Q: What is the target, and where does the binder sit?

A: It is a mitochondrial inner membrane protease subunit from Cnidaria. The site follows its largely hydrophobic N-terminal helix onto a neighboring surface rich in arginines and prolines. All structures and outcomes here are computed predictions, not measurements.

Q: The target sequence is: MTLFRVLYGVTAATSCLYVFGEYIAEFTMLVGPSMEPTLNNSSTENIVVTEHVTSRLRTLRRGDIVVVRSPQDPRNLVCKRITAMAGDLVDDGASGYLKVPKGHIWLLGDNQENSTDSRDYGPVPYGLVRGRVCYKVWPLSEFGKIKSPAIYEEQSLP

The starting design, an 89-residue minibinder with two helices, is: MSEEEKEESEEERRRRRRRQYRRNMKEVLKEIKGRIKIFLIHLTIAIALYALGEISDKEFAFLLILAILELPNIGRKIKNYLEVVEANQ

Predicted starting complex, target first:
Amino acid sequence: MTLFRVLYGVTAATSCLYVFGEYIAEFTMLVGPSMEPTLNNSSTENIVVTEHVTSRLRTLRRGDIVVVRSPQDPRNLVCKRITAMAGDLVDDGASGYLKVPKGHIWLLGDNQENSTDSRDYGPVPYGLVRGRVCYKVWPLSEFGKIKSPAIYEEQSLP
Amino acid sequence: MSEEEKEESEEERRRRRRRQYRRNMKEVLKEIKGRIKIFLIHLTIAIALYALGEISDKEFAFLLILAILELPNIGRKIKNYLEVVEANQ
Repeated sequence: MTLFRVLYGVTAATSCLYVFGEYIAEFTMLVGPSMEPTLNNSSTENIVVTEHVTSRLRTLRRGDIVVVRSPQDPRNLVCKRITAMAGDLVDDGASGYLKVPKGHIWLLGDNQENSTDSRDYGPVPYGLVRGRVCYKVWPLSEFGKIKSPAIYEEQSLP
Repeated sequence: MSEEEKEESEEERRRRRRRQYRRNMKEVLKEIKGRIKIFLIHLTIAIALYALGEISDKEFAFLLILAILELPNIGRKIKNYLEVVEANQ
């Protein structure tokens, strides 16, 4: 076994893992309380699977949990739930309704009392989305698929 | 809050959003540059191993395919960057 055979093997293996993580899915550790009780509810930080297929195909829907580049600190990723899509009207507080612009999504944390989200930084461009959270893998007691609440998948706004 | 304070708060929020967009643009562009570097490194390693005669034609082709698969990812990141630019206008 030569040094070059080892180099080939390592390069090929790391490249395969890199391609898989860029096209299919990756693990993400979630920090903070903004998605409680759905995520990080047990004081143990959750590790989740973040898949890229839905974001690549532009088939994200209301109710999906997404990982996005933080509008406030672009070195960090944040995890929030899509509550409105482009063309939807959202309550912008005292100033009335805001129509979500084309190419944007409206993000809220499930823990609305302790979440910095679109209420603070506004609509988020779709280009900042990294992927959709689909599974919890840590802690093992919470292992499983994460479902969107029925209110986002079946209930149309009146 | 008075109407004047409310308007000043709205304008300050708008300026904050523009600064956030500009910072996000710089980070996305930095990420694109990094991925181009990774592509070039993988390509260089593949060419060097093949030129040294240490890998077969099939092994070289496999490394090339893996490197080339990064190009659509770079393209997608550029598209996402342009969407953020358009959305900011």

What comes of changing the binder's R to N at position 23 and A to Y at position 87?

A: R23 rests against target P74, and A87 grazes target H104. Predicted affinity is about unchanged, so the starting design remains the current lead. Y87 meets target H104 and hydrogen-bonds to the P123 backbone, while N23 nearly loses P74, so gain and loss may cancel.

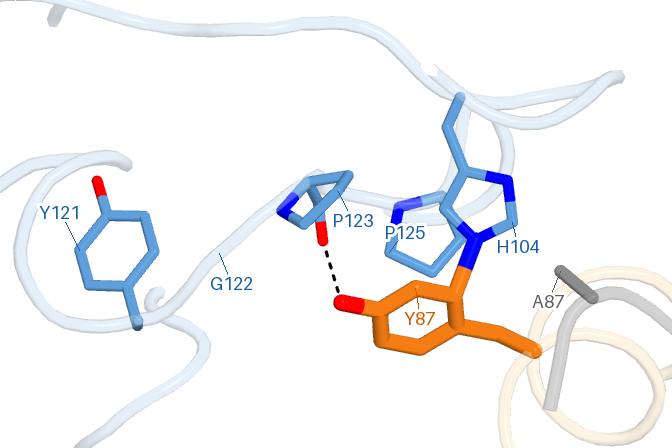
A to Y at position 87 near target H104 and P123, with the old side chain gray, the new one orange and target residues blue. Only one of the repeated predictions is pictured each time, with dashes for its possible hydrogen bonds; the text goes by what most predictions agree on, which may be fewer bonds.

Q: What about R to Y at position 76?

A: R76, in the second helix, lies against target R56. The substitution is expected to enhance affinity greatly and gives the new lead. Y76 keeps that contact and hydrogen-bonds to target R58. It probably helps by replacing repulsion between positive charges with a neutral ring suited to arginine neighbors.

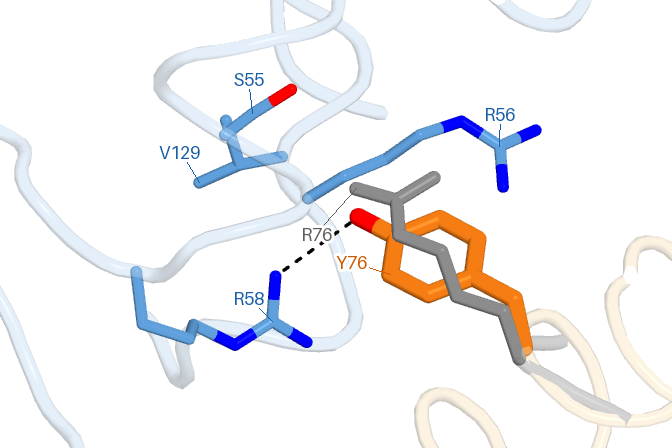
R to Y at position 76, beside target R56 and R58.

Q: And R to Y at position 17?

A: R17, in the first helix, skims target Y121, G122 and P123. The prediction is level, and the lead stays. Y17 settles against target Y121 and G122, apparently adding little.

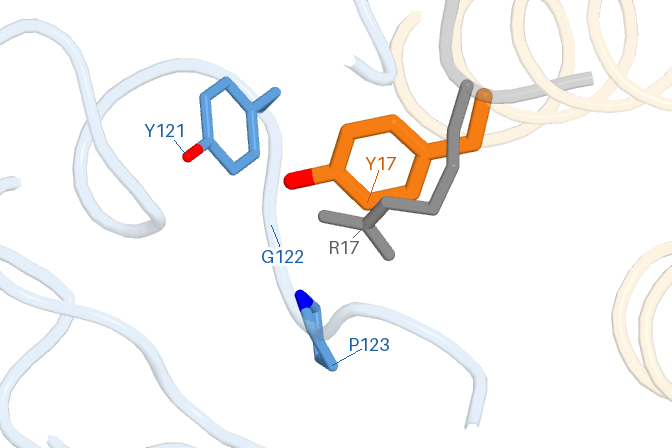
R to Y at position 17, beside target Y121, G122 and P123.

Q: How about L to K at position 66 with Y to R at position 76?

A: L66 touches target S15 and C16, while Y76 engages R56 and R58. The variant is predicted to bind far worse and is dropped. Its placement is too uncertain to assign contacts. Restored repulsion and a charge forced against the hydrophobic helix are plausible causes, though the lysine's share is unknown.

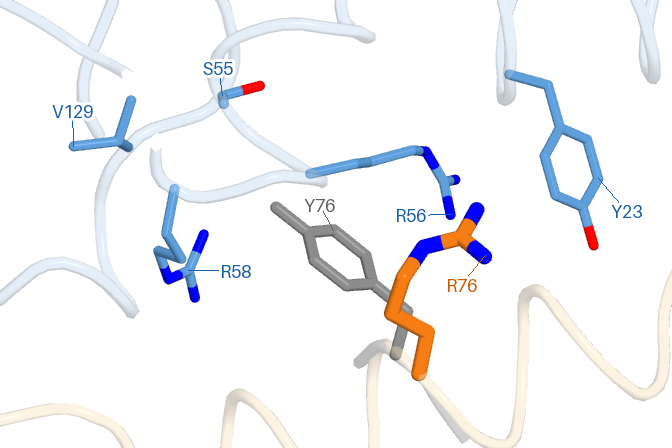
Y to R at position 76 near target R56 and R58, with the variant laid onto the earlier design's pose.

Q: What about R to F at position 17 and A to V at position 87?

A: R17 skims the target's Y121 region, and A87 touches target P125. The pair comes out behind in the prediction and is set aside. F17 contacts target Y121 and G122, and V87 meets H104. Binder Y21 trades its hydrogen bond to the target P123 backbone for one to H104, but the contacts offer no clear explanation.

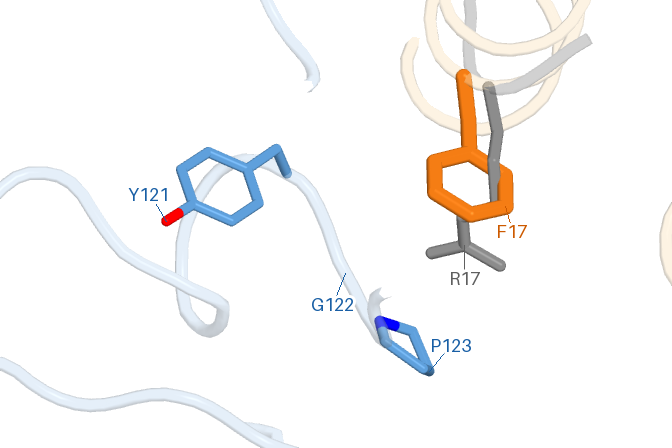
R to F at position 17, near target Y121 and G122.

Q: And K to E at position 6 with V to L at position 84?

A: K6 has no lasting contact, while V84 lies against target G127 and L128. Expected affinity is similar, so neither is kept. E6 stays free and L84 touches target P125 and L128, seemingly an even exchange.

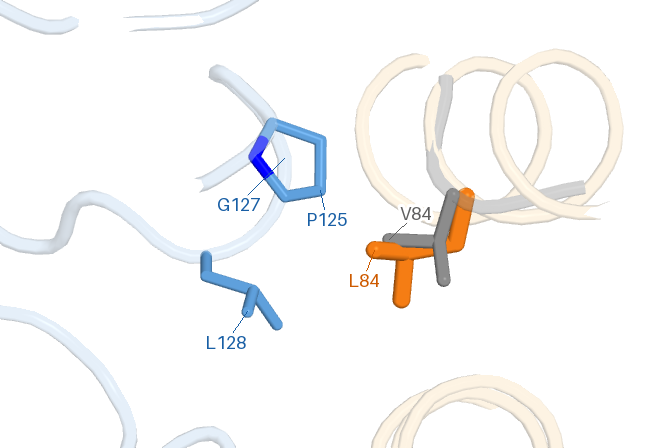
V to L at position 84, among target P125, G127 and L128.

Q: What follows from M to Q at position 25 and N to D at position 73?

A: M25 has no regular partner, while N73 hydrogen-bonds to target E22, Y23 and R56. The prediction hardly moves, and the lead stands. Q25 remains unengaged. D73 forms a salt bridge with target R56, perhaps offset by repulsion from E22.

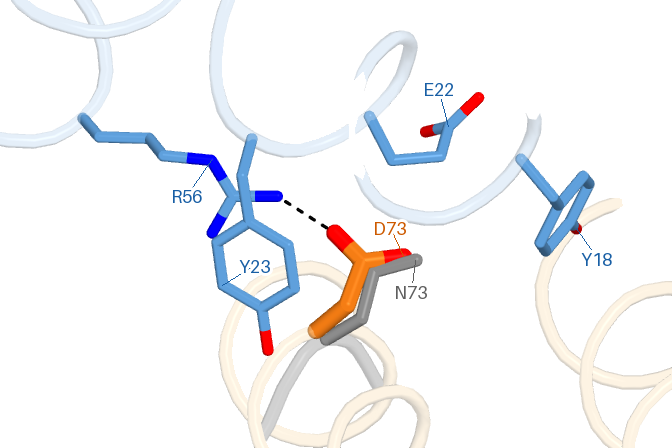
N to D at position 73, near target E22, Y23 and R56.

Q: How about Q to M at position 20 and P to E at position 72?

A: Q20 touches target P71 and Q72, and P72 brushes target Y23. This variant is predicted to bind better and becomes the current lead. M20 additionally reaches target Y121, while E72 still only brushes Y23. Methionine may suit the nonpolar rings, and removing proline may steady the second helix, but the trial cannot separate these effects.

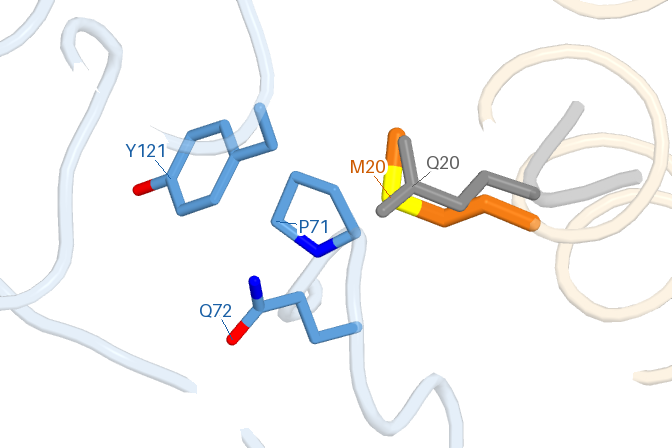
Q to M at position 20, beside target P71, Q72 and Y121.

Q: And E to W at position 27 with L to I at position 69?

A: E27 meets target P74 and R75, and L69 meets target V19 and Y23. The variant ties in the prediction and is not kept. Both new residues retain the same partners, suggesting some tolerance of shape.

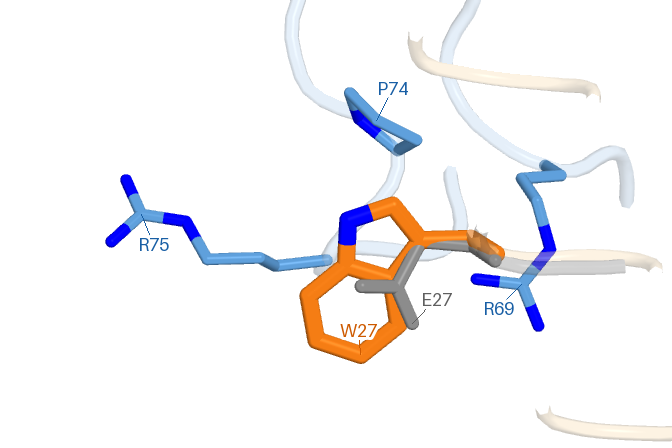
E to W at position 27, near target R69, P74 and R75.

Q: What about E to T at position 10 and R to N at position 17?

A: E10 grazes target S95, and R17 now hydrogen-bonds to the backbone of target Y121 and P123. Predicted binding is much the same, leaving the lead in place. T10 has no stable contact and N17 only skims Y121, so those bonds seem dispensable.

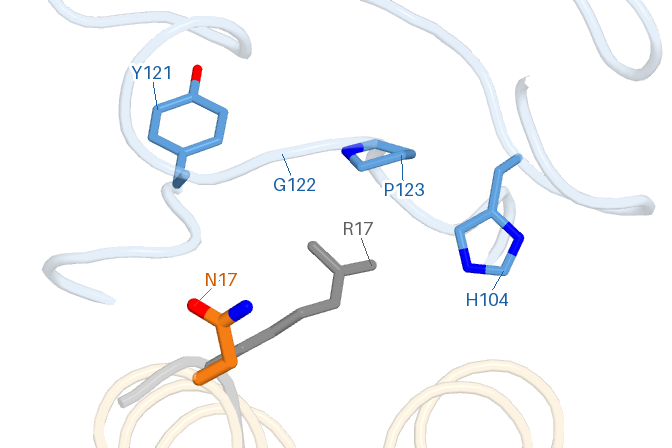
R to N at position 17, near target Y121 and P123.

Q: How does R to Y at position 17 fare on this lead?

A: It replaces the same backbone-bonding arginine. Expected affinity is about equal, and the lead stays. Y17 hydrogen-bonds to target H104 and the P123 backbone, probably a comparable arrangement.

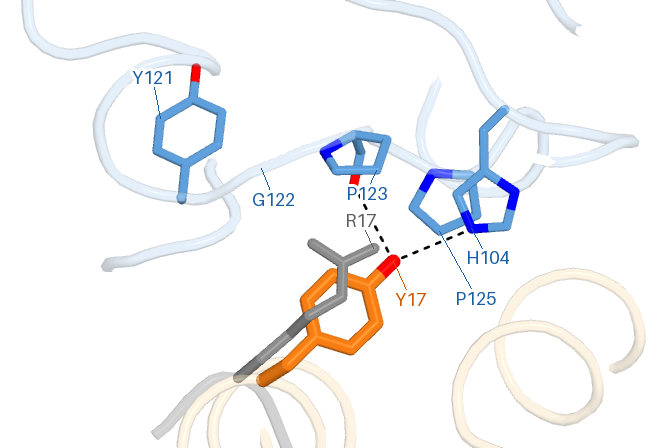
R to Y at position 17, near target H104 and P123.

Q: And E to F at position 54?

A: E54, in the connecting loop, touches target F4 and makes a backbone hydrogen bond to R5. The prediction shows no real change, so glutamate stays. F54 contacts target M1 and F4, but binder L52 loses F4, so hydrophobic contact may simply be redistributed.

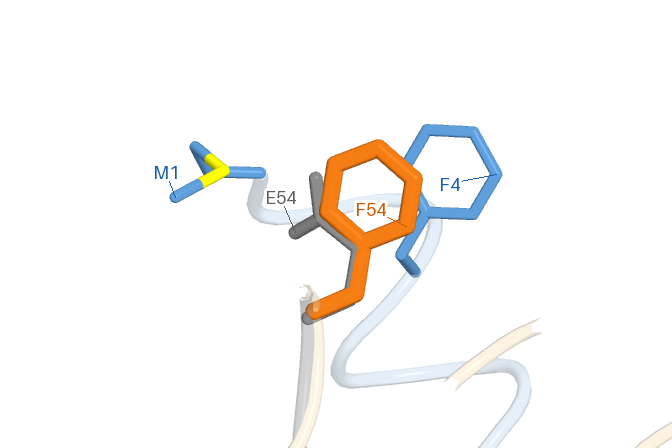
E to F at position 54, beside target M1 and F4.

Q: What comes of V to N at position 28 and F to V at position 62?

A: V28 touches target R69, and F62 touches target C16. Modelled affinity holds steady, and neither is adopted. N28 hydrogen-bonds to R69, possibly compensating for the smaller V62, which leaves C16 and just grazes target Y8.

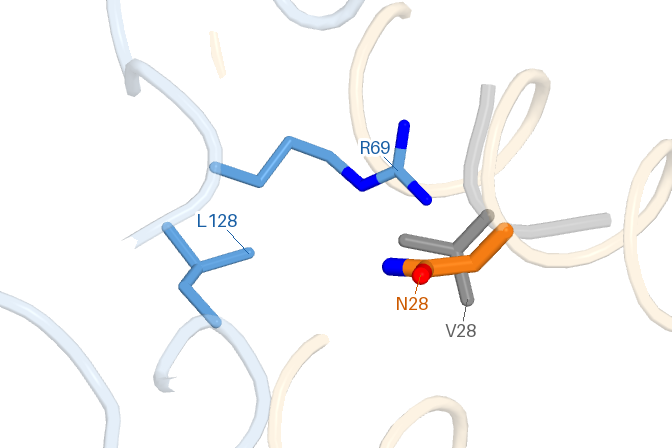
V to N at position 28, near target R69 and L128.

Q: How about L to M at position 64 with V to F at position 84?

A: L64 has no persistent contact, and V84 meets target G127 and L128. The pair is predicted to bind about equally, so the lead stands. M64 stays unengaged, while F84 touches target P125 and L128. Lost polar contacts, including binder Y76's bond to target R58, may offset any benefit from the ring.

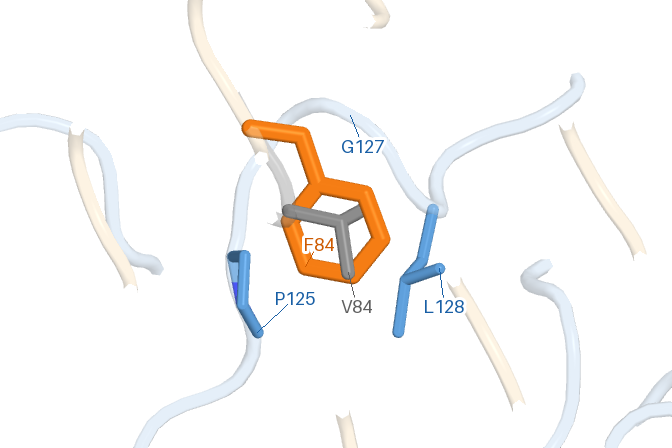
V to F at position 84, among target P125, G127 and L128.

Q: And N to V at position 24 with R to A at position 35?

A: N24 hydrogen-bonds to the target P71 backbone and touches P74 and L128. R35 bonds to target Y18 and E22 but sits near R130. The pair comes out ahead in the prediction and becomes the current lead. V24 nestles among target P71, P74 and L128, while A35 scarcely reaches Y18. A better nonpolar fit, relief from R130's positive charge, or both could be responsible.

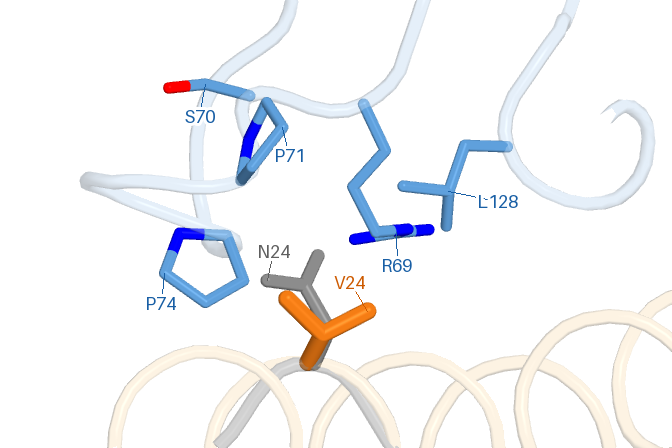
N to V at position 24, among target P71, P74 and L128.

Q: What about M to Y at position 20 and N to H at position 73?

A: M20 contacts target P71, Q72 and Y121, and N73 bonds to target E22, Y23 and R56. The pair is expected to reduce affinity and is dropped. H73 keeps those partners, but Y20 shifts to target S70, P71 and P74, and binder V24 loses P71. The ring may crowd this patch, although neither substitution is isolated.

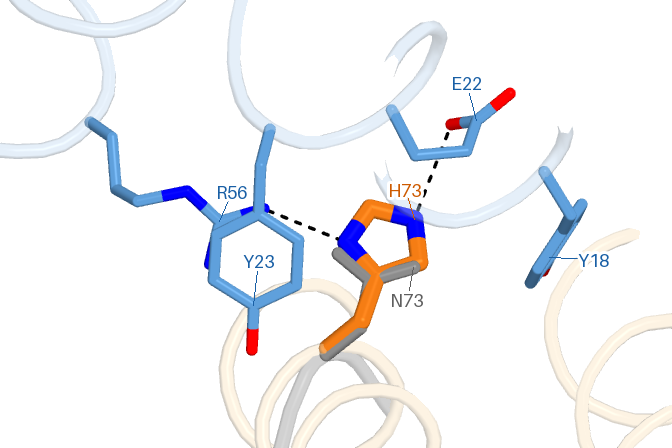
N to H at position 73, near target E22, Y23 and R56.

Q: How about R to K at position 17 and E to K at position 59?

A: R17 bonds to the backbone of target Y121 and P123, while E59 pairs with target R5 and touches Y8. Predicted affinity barely shifts, and the lead stays. K17 disengages and K59 keeps only Y8, suggesting that the lost polar contacts contribute little.

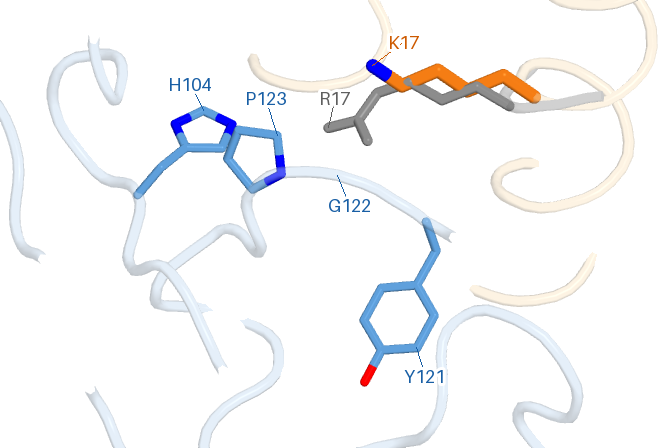
R to K at position 17, near target Y121 and P123.

Q: And Y to F at position 21 with A to D at position 87?

A: Both original residues rest against target P125. The prediction is even, so neither substitution is kept. F21 adds target P71 and L128, and D87 hydrogen-bonds to target H104. The contacts do not explain why no gain follows.

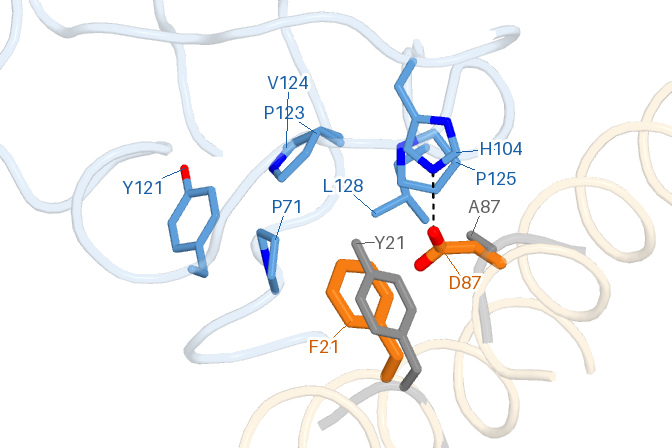
Y to F at position 21 and A to D at position 87, near target P71, H104, P125 and L128.

Q: Which design is best overall?

A: It carries Q to M at position 20, N to V at position 24, R to A at position 35, P to E at position 72 and R to Y at position 76. It is predicted to bind far better than the start, with a confidently modelled interface.

Its sequence is: MSEEEKEESEEERRRRRRRMYRRVMKEVLKEIKGAIKIFLIHLTIAIALYALGEISDKEFAFLLILAILELENIGYKIKNYLEVVEANQ

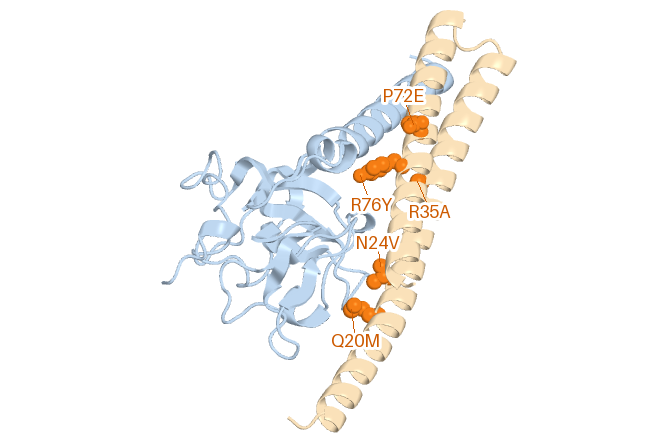
The final complex, with the target pale blue, the binder pale orange and side chains that differ from the start as orange spheres.

Q: What does this target want from a binder?

A: Most clearly, the predictions favor tyrosine over arginine at position 76, beside target R56 and R58. They also favor modest nonpolar side chains at 20 and 24 around target P71, though these gains come jointly with glutamate at 72 and alanine at 35, respectively.

In the favored design, hydrophobic binder residues I45, L49, L63, L66 and L69 line the target's N-terminal helix. Binder N73 bridges target E22 and R56, while the acidic binder residues E31 and E83 pair with target arginines.

The predictions disfavor arginine at 76 and, with evidence only from pairs, lysine at 66, tyrosine at 20 with histidine at 73, and phenylalanine at 17 with valine at 87. Extra bulk at 27, 54 or 84 brings no predicted advantage in these variants.